# Reading the binder interface of NrdR

The binder covers a mostly helical surface of the transcriptional repressor NrdR, where hydrophobic side chains lie among charged ones, bordered by loops and strands. The starting design is an 86-residue minibinder.

Target sequence: MRCPYCQSEDTQVKDSRPAEDGAAIRRRRVCPDCGGRFTTFERVQLRDLVVVKKSGRKVPFDRDKLLRSVEIAVRKRNVDPERIDRAVTGIVRQLESSGETEVASGEVGRLVMEALKSLDDVAYVRFASVYRNFREAKDFHELLGELKGDEDKSEEDAG

Starting binder: GEEEEEGLSEEERKEREKKKIKKYMEAILKKLGAKDFYVYVSEDKNGNFVIYLRDKNSTNPDDTITIPLFSDEKEAAREFGLDDDQ

Folding the sequences together gives this model.
Amino acid sequence: MRCPYCQSEDTQVKDSRPAEDGAAIRRRRVCPDCGGRFTTFERVQLRDLVVVKKSGRKVPFDRDKLLRSVEIAVRKRNVDPERIDRAVTGIVRQLESSGETEVASGEVGRLVMEALKSLDDVAYVRFASVYRNFREAKDFHELLGELKGDEDKSEEDAG
Amino acid sequence: GEEEEEGLSEEERKEREKKKIKKYMEAILKKLGAKDFYVYVSEDKNGNFVIYLRDKNSTNPDDTITIPLFSDEKEAAREFGLDDDQ
């Protein structure tokens, strides 16, 4: 951290404490070059995420709904609950890191499909069928084509 | 392809569609490495296709995984907690 008084980059943290009811870390700093003392605050840079539904309606992002969706997709599958929690946390981090305040429900669904592909093969297909509203064989054919394209091989799929 | 068989009854078209769904689902599962399932495709009382996956190594019928293909987006979203509010 650069000293605000003398521009030295050799400043030191002398004390760190929770602040703002745990939402921030207050750090007291000292500059050994000029003796200047100053305080910095570290806060999580979160945006209030809003999910835009297909209808155009906007709802607050809800981590618990996302978790329930993944849990339903893995029902009757032997998936470690800690892996599920890490996957949901990873999706939330991706959404927050995008810098956008609004996210399409379709983007949330896409991230869930990517996570399920790593968690459980059957859960991935269950979720895809609901999320993309599969009704007929061509929908499954399209999914198959996407999976073959991901192998980075010559594809001979004529279907 | 499939359309050169024009004149098929609706029931015959549905049976052919179910065979295609089964074929593609088996290929998808194989691609994902999930090779230990029997795949069955049926219809519910409303005419929507339903996929059943049964683990080849399980004798418990309660282990059957059901993938219903809903025609109503709200009904499908409710199944996975993805309703209009999410």

All structures and changes in binding here come from prediction, not measurement. Each mutant is built on and compared with the current lead, initially the starting design, and its substitutions carry forward only if it does better. Substituted residues are the binder's, and their contact partners are the target's.

## The binder's loops and helices

Problem: Lys20 rests against target Ala137, Asp83 bonds to Lys53 and Lys65, and Phe49 and Asp85 make glancing contacts. What does p.Lys20Ser+p.Phe49Pro+p.Asp83Ile+p.Asp85Glu do?

Solution: Computed binding goes down. Ile83 trades polar bonds for contact with target Val130, while the other three touch little or nothing. Proline may also disturb the binder's second strand.

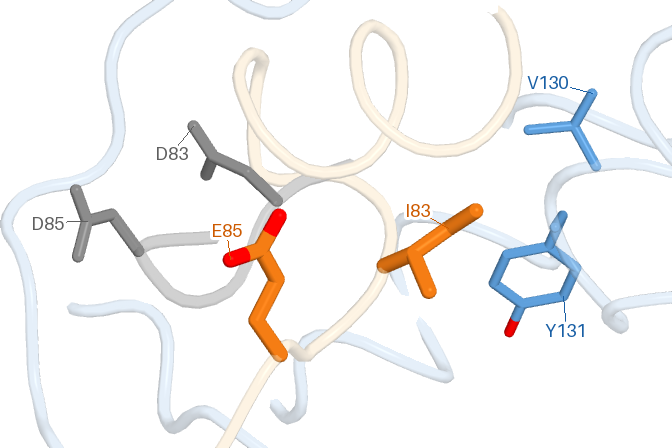
Substitutions p.Asp83Ile+p.Asp85Glu near target Val130 and Tyr131, with old side chains gray (overlaid on the new pose), new ones orange and target residues blue. The close-ups each come from a single predicted structure, whose polar contacts are dashed; the description keeps to bonds found in a majority of the models.

Problem: Loop residue Leu69 nestles against target Phe134, Arg135 and Phe140. How does p.Leu69Trp fare?

Solution: The modelled interface deteriorates sharply. Tryptophan keeps those partners and adds Glu136, but binder Ile21 loses Glu136, suggesting that the bulky ring displaces its neighbors.

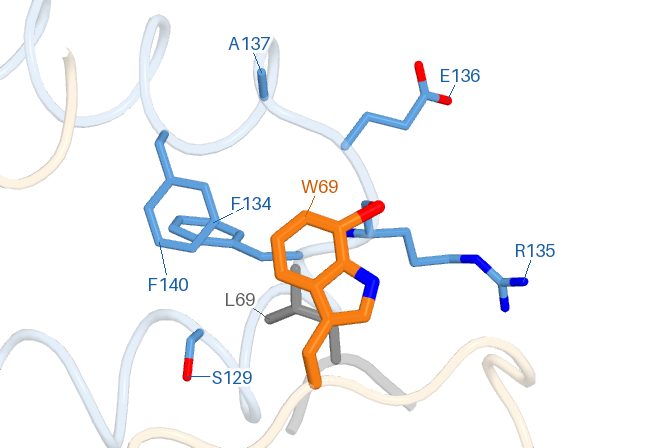
Substitution p.Leu69Trp beside target Phe134, Arg135, Glu136 and Phe140.

Problem: Phe80, in the second helix, contacts target Ile72, Ala73, Arg126, Phe127 and Val130, and its backbone bonds to Ser69. What follows from p.Phe80Asn?

Solution: Computed binding is about unchanged, so the lead stays. Asn80 has no stable partner, but the binder shifts and its Lys74 reaches target Ser129 and Val130, perhaps compensating.

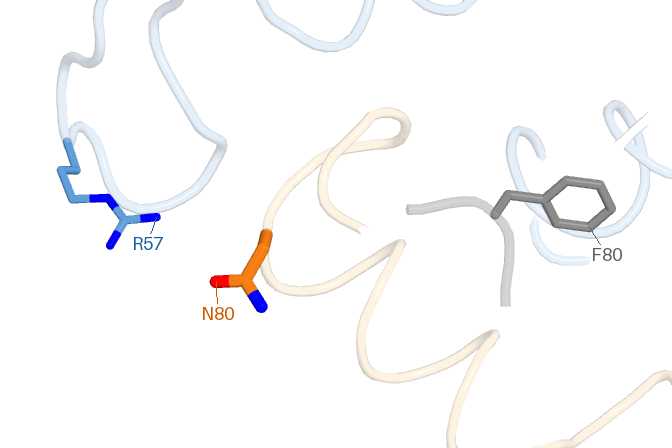
Substitution p.Phe80Asn, overlaid on the new pose, with target Arg57.

Problem: Leu32 lies against target Asp121, Tyr124 and Leu147, Phe37 against Val122, and Glu79 grazes Ile72 beside Phe80's patch. What about p.Leu32Lys+p.Phe37Trp+p.Glu79Lys+p.Phe80Trp?

Solution: The combination is computed to be unfavorable. Trp37 gains target Arg77 and Lys32 bonds to Lys117, but Lys32 loses Tyr124 and Trp80 loses Phe127 and Ser69. Poorer hydrophobic packing may be responsible.

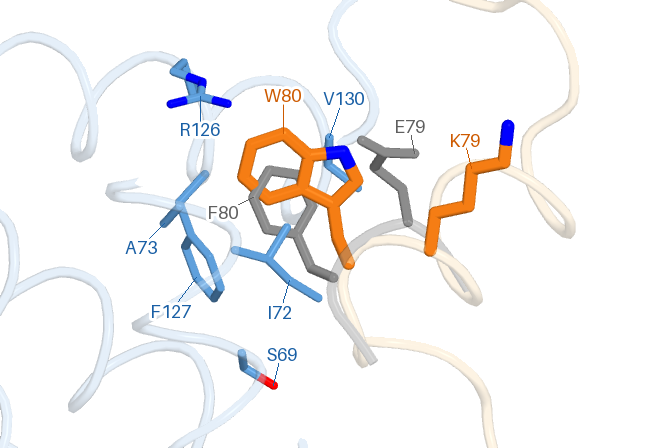
Substitutions p.Glu79Lys+p.Phe80Trp near target Ile72, Arg126 and Phe127.

Problem: Glu17 bonds to target Ala137 near the like-charged Glu136, Leu29 and Phe70 make light contacts, and Leu69 meets Phe134, Arg135 and Phe140. What does p.Glu17His+p.Leu29Met+p.Leu69Met+p.Phe70Tyr do?

Solution: Computed binding goes down steeply. His17 loses its hydrogen bond and Met69 exchanges target Phe134 for Glu136. Leucine's branched shape may matter, though four changes cannot be separated.

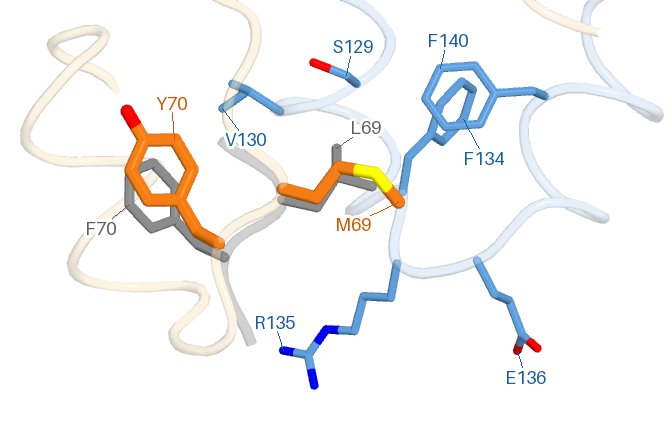
Substitutions p.Leu69Met+p.Phe70Tyr near target Phe134, Arg135 and Phe140.

Problem: Ile28 contacts target Phe140, Leu143, Leu144 and Leu147, Leu29 brushes Val122, and Ala77 brushes Val130, a partner of Phe80. How does p.Ile28Val+p.Leu29Asp+p.Ala77Leu+p.Phe80Leu compare?

Solution: The modelled interface deteriorates. Val28 retains only target Leu144, Leu80 loses Ala73 and Arg126, and Asp29 sits near the like-charged Asp121. Lost packing and repulsion are both plausible causes.

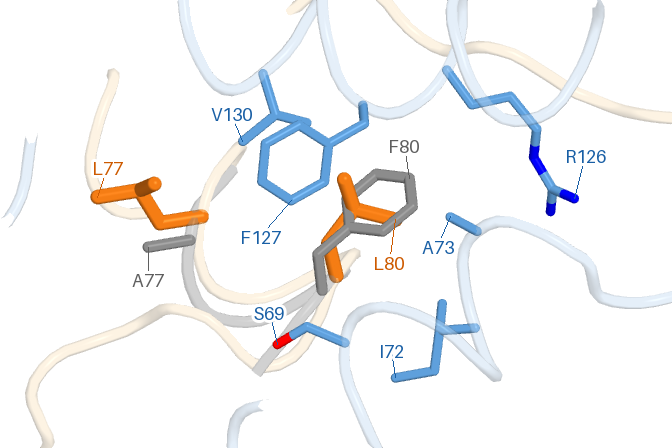
Substitutions p.Ala77Leu+p.Phe80Leu near target Ile72, Phe127 and Val130.

## The first helix and its neighbors

Problem: Tyr24 lies across target Ala137, Phe140 and His141. What is the effect of p.Tyr24His?

Solution: Computed binding goes down. The partners are unchanged, so contacts alone do not explain it; a smaller, more polar ring may cover them less well.

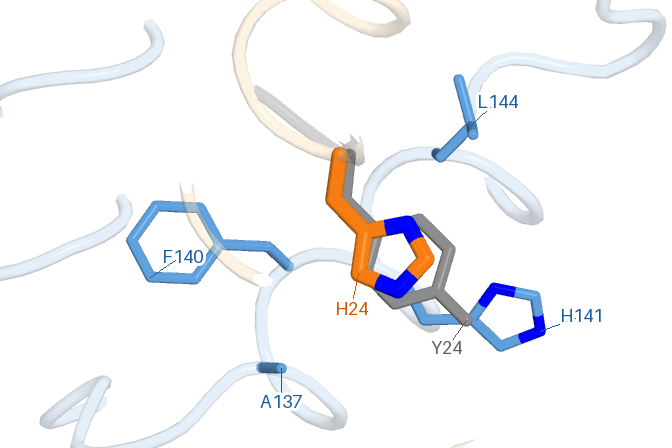
Substitution p.Tyr24His beside target Ala137, Phe140 and His141.

Problem: Leu29 only grazes target Val122. What happens with p.Leu29Thr?

Solution: This substitution is computed to be unfavorable. Thr29 has no lasting target contact. So little is lost that the cause may be internal, since threonine suits helices less well than leucine.

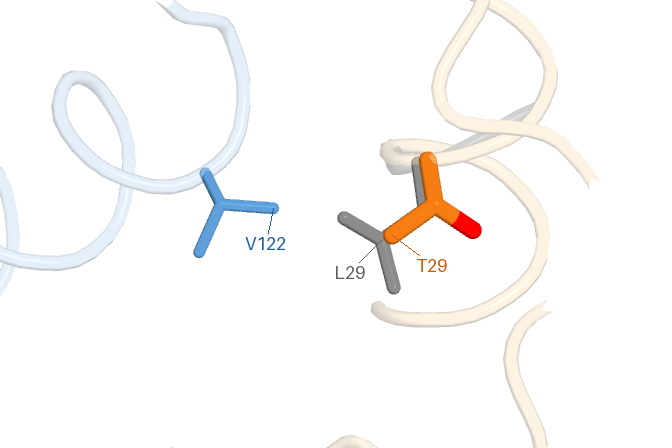
Substitution p.Leu29Thr near target Val122.

Problem: Tyr24 covers target Phe140, Leu32 meets Tyr124, Phe37 meets Val122, and Asp83 bonds to Lys53 and Lys65. What does p.Tyr24Phe+p.Leu32Gln+p.Phe37Leu+p.Asp83Leu do?

Solution: The modelled interface deteriorates. Phe24 keeps its partners, but Gln32 loses target Tyr124, Leu37 hardly reaches Val122, and Leu83 forfeits both bonds. The losses may add up.

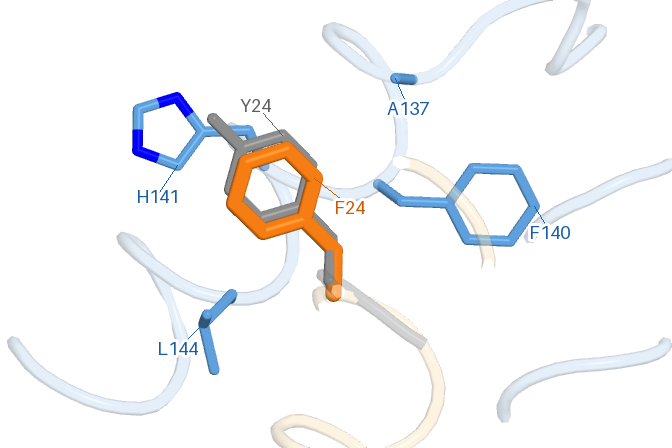
Substitution p.Tyr24Phe beside target Ala137, Phe140 and His141.

## The strands and adjoining segments

Problem: Glu17 bonds to target Ala137, strand residue Ile65 contacts Val122 and Arg126, Glu73 pairs with Lys54, and Gln86 bonds to Lys53. How does p.Glu17Pro+p.Ile65Ala+p.Glu73Asp+p.Gln86Leu fare?

Solution: Computed binding goes down. Asp73 switches to target Arg135 and Leu86 to Ser105, but Pro17 and Ala65 scarcely touch the target. Backbone bonds to target Lys76 also vanish, suggesting a loosened edge.

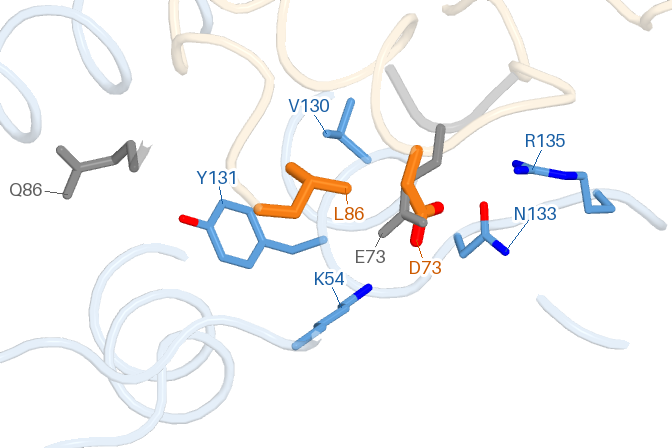
Substitutions p.Glu73Asp+p.Gln86Leu, overlaid on the new pose, near target Lys54, Tyr131 and Arg135.

Problem: Phe80's partners include target Ile72, Phe127 and Val130. What does p.Phe80Ile do?

Solution: The modelled interface is about as good as before, and the lead stays. Isoleucine keeps those three while losing Ser69, Ala73 and Arg126, so the ring appears dispensable.

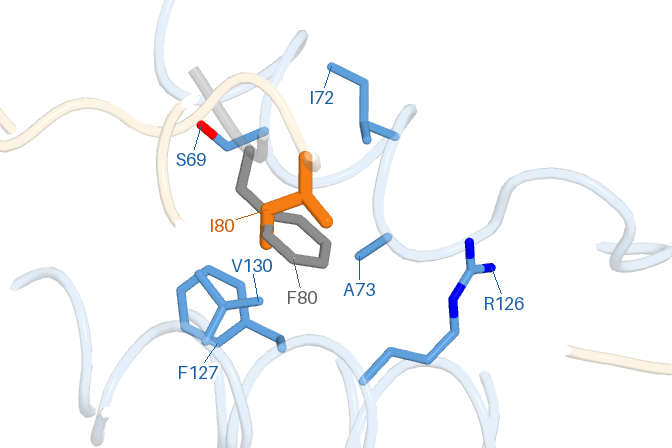
Substitution p.Phe80Ile beside target Ile72, Phe127 and Val130.

Problem: Ala27 touches target Leu144, Phe37 touches Val122, Leu69 sits against Phe140, and Asp84 skims Lys53. What about p.Ala27Ser+p.Phe37Glu+p.Leu69Arg+p.Asp84Glu?

Solution: The mutant is computed to be strongly unfavorable. Glu37 gains a salt bridge to target Arg77, but Arg69 keeps only Phe134. Every replacement of Leu69 accompanies a large predicted loss, implying a snug hydrophobic site.

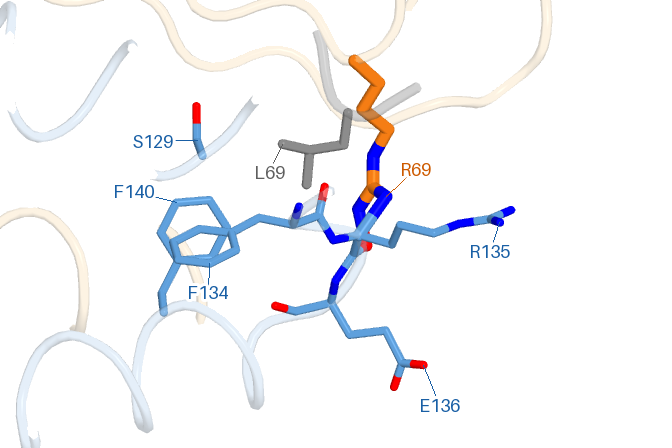
Substitution p.Leu69Arg near target Phe134, Arg135 and Phe140.

Problem: Glu17 bonds to target Ala137, Ile21 contacts Glu136, Ala137 and Phe140, Phe37 meets Val122, and Glu79 brushes Ile72. What follows from p.Glu17Asp+p.Ile21Gln+p.Phe37Leu+p.Glu79Arg?

Solution: Computed binding goes down markedly. Asp17 disengages, and although Gln21 bonds to target Ala137, both it and binder Tyr24 lose Phe140. Uncovering that ring is a likely contributor.

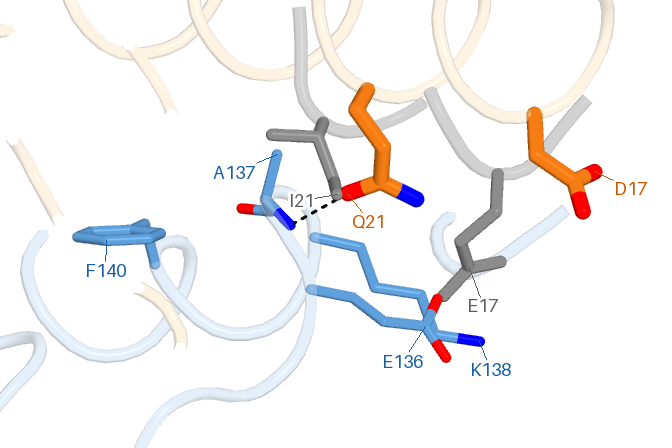
Substitutions p.Glu17Asp+p.Ile21Gln near target Glu136, Ala137 and Phe140.

## The tail and surrounding contacts

Problem: Lys20 touches target Ala137, Ser71's backbone bonds to Arg135, Asp72 grazes Arg135, and Gln86 bonds to Lys53. How does p.Lys20Ile+p.Ser71Tyr+p.Asp72Leu+p.Gln86Arg compare?

Solution: The modelled interface deteriorates greatly. Tyr71 loses the backbone bond and Leu72 has no partner. Arg86 reaches target Tyr131 but approaches Lys54, where repulsion may add to the cost.

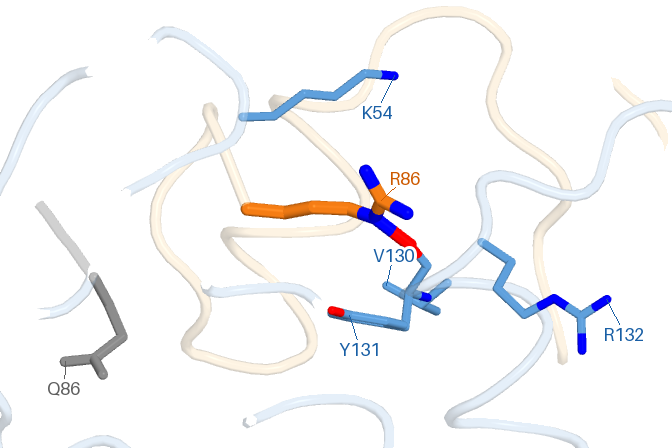
Substitution p.Gln86Arg, overlaid on the new pose, near target Lys54 and Tyr131.

Problem: Asp83 forms a salt bridge with target Lys65 and a backbone bond to Lys53. What does p.Asp83Tyr do?

Solution: Computed binding goes up, and this mutant becomes the current lead. Tyr83 keeps the Lys53 bond, lies against target Val51, Val59 and Lys65, and hydrogen-bonds to the target's Asp62 backbone. A ring with a hydroxyl seems to offer both packing and polar anchoring, which isoleucine and leucine cannot.

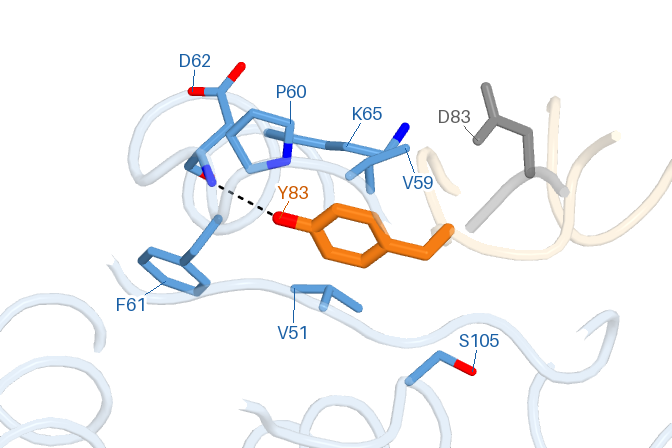
Substitution p.Asp83Tyr among target Val51, Val59, Asp62 and Lys65.

Problem: In the current lead, Leu32 contacts target Asp121 and Leu147. What happens with p.Leu32Thr?

Solution: Computed binding goes down, although both partners remain. Lysine and glutamine here also appear in unfavorable mutants, so a sizable nonpolar side chain is probably preferred.

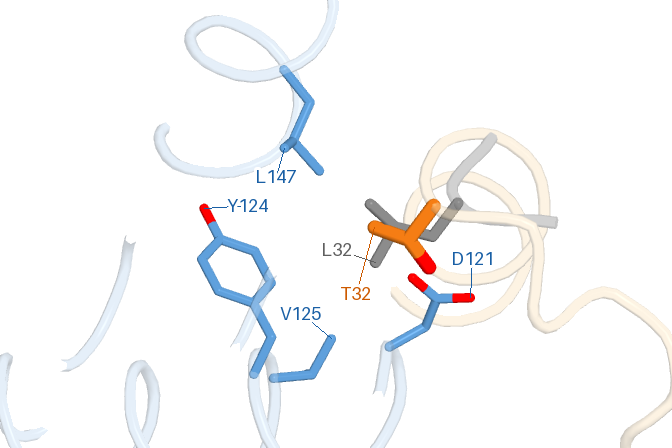
Substitution p.Leu32Thr near target Asp121 and Leu147.

Problem: Lys31 contacts target Leu147 and Lys148 and pairs with Glu151, Phe70 skims Phe134, Ser71 bonds to Arg135, and Phe80 covers Phe127 and Val130. How does p.Lys31Phe+p.Phe70Gly+p.Ser71Leu+p.Phe80Leu fare?

Solution: The modelled interface improves, giving a new lead. Phe31 lies against all three of lysine's partners, Gly70's backbone bonds to target Phe134 and Arg135, Leu71's bonds to Asn133, and Leu80 reaches Tyr131. Glycine's flexibility may let the loop settle closer, but no substitution is tested alone.

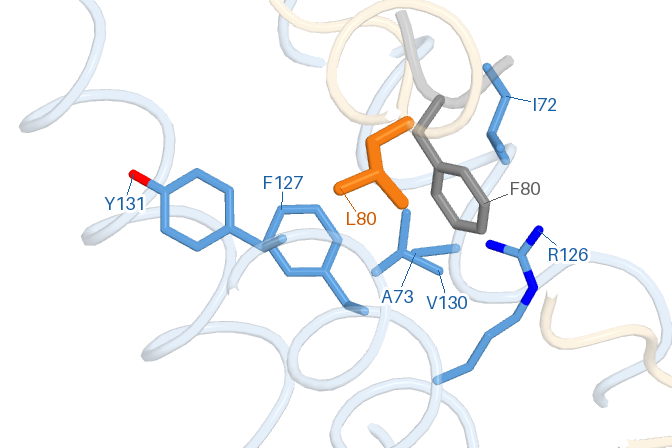
Substitution p.Phe80Leu beside target Phe127, Val130 and Tyr131.

## What NrdR wants from a binder

The best design carries p.Lys31Phe+p.Phe70Gly+p.Ser71Leu+p.Phe80Leu+p.Asp83Tyr. Its interface is confidently modelled, and its computed binding is far above that of the start.

Final binder: GEEEEEGLSEEERKEREKKKIKKYMEAILKFLGAKDFYVYVSEDKNGNFVIYLRDKNSTNPDDTITIPLGLDEKEAARELGLYDDQ

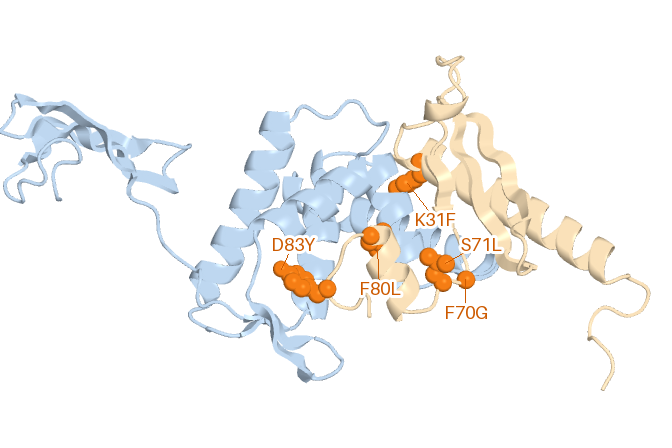
The final complex, with the target pale blue, the binder pale orange and changed side chains as orange spheres.

The predictions favor hydrophobic cover around target Phe140 and Leu147, supplied by binder Ile21, Tyr24, Ile28, Leu32 and especially Leu69. They also favor leucine over threonine at binder position 29, and tyrosine at 83 against target Val51 and Val59. Binder Phe31, Gly70 and Leu71 are supported only as a group with Leu80, and position 80 tolerates varied side chains.

The models discourage extra bulk at position 69 and smaller or more polar residues at 24 and 32. Less certainly, they argue against shortening binder Ile28 or Ile65, or placing like charges beside target Asp121 or Lys54.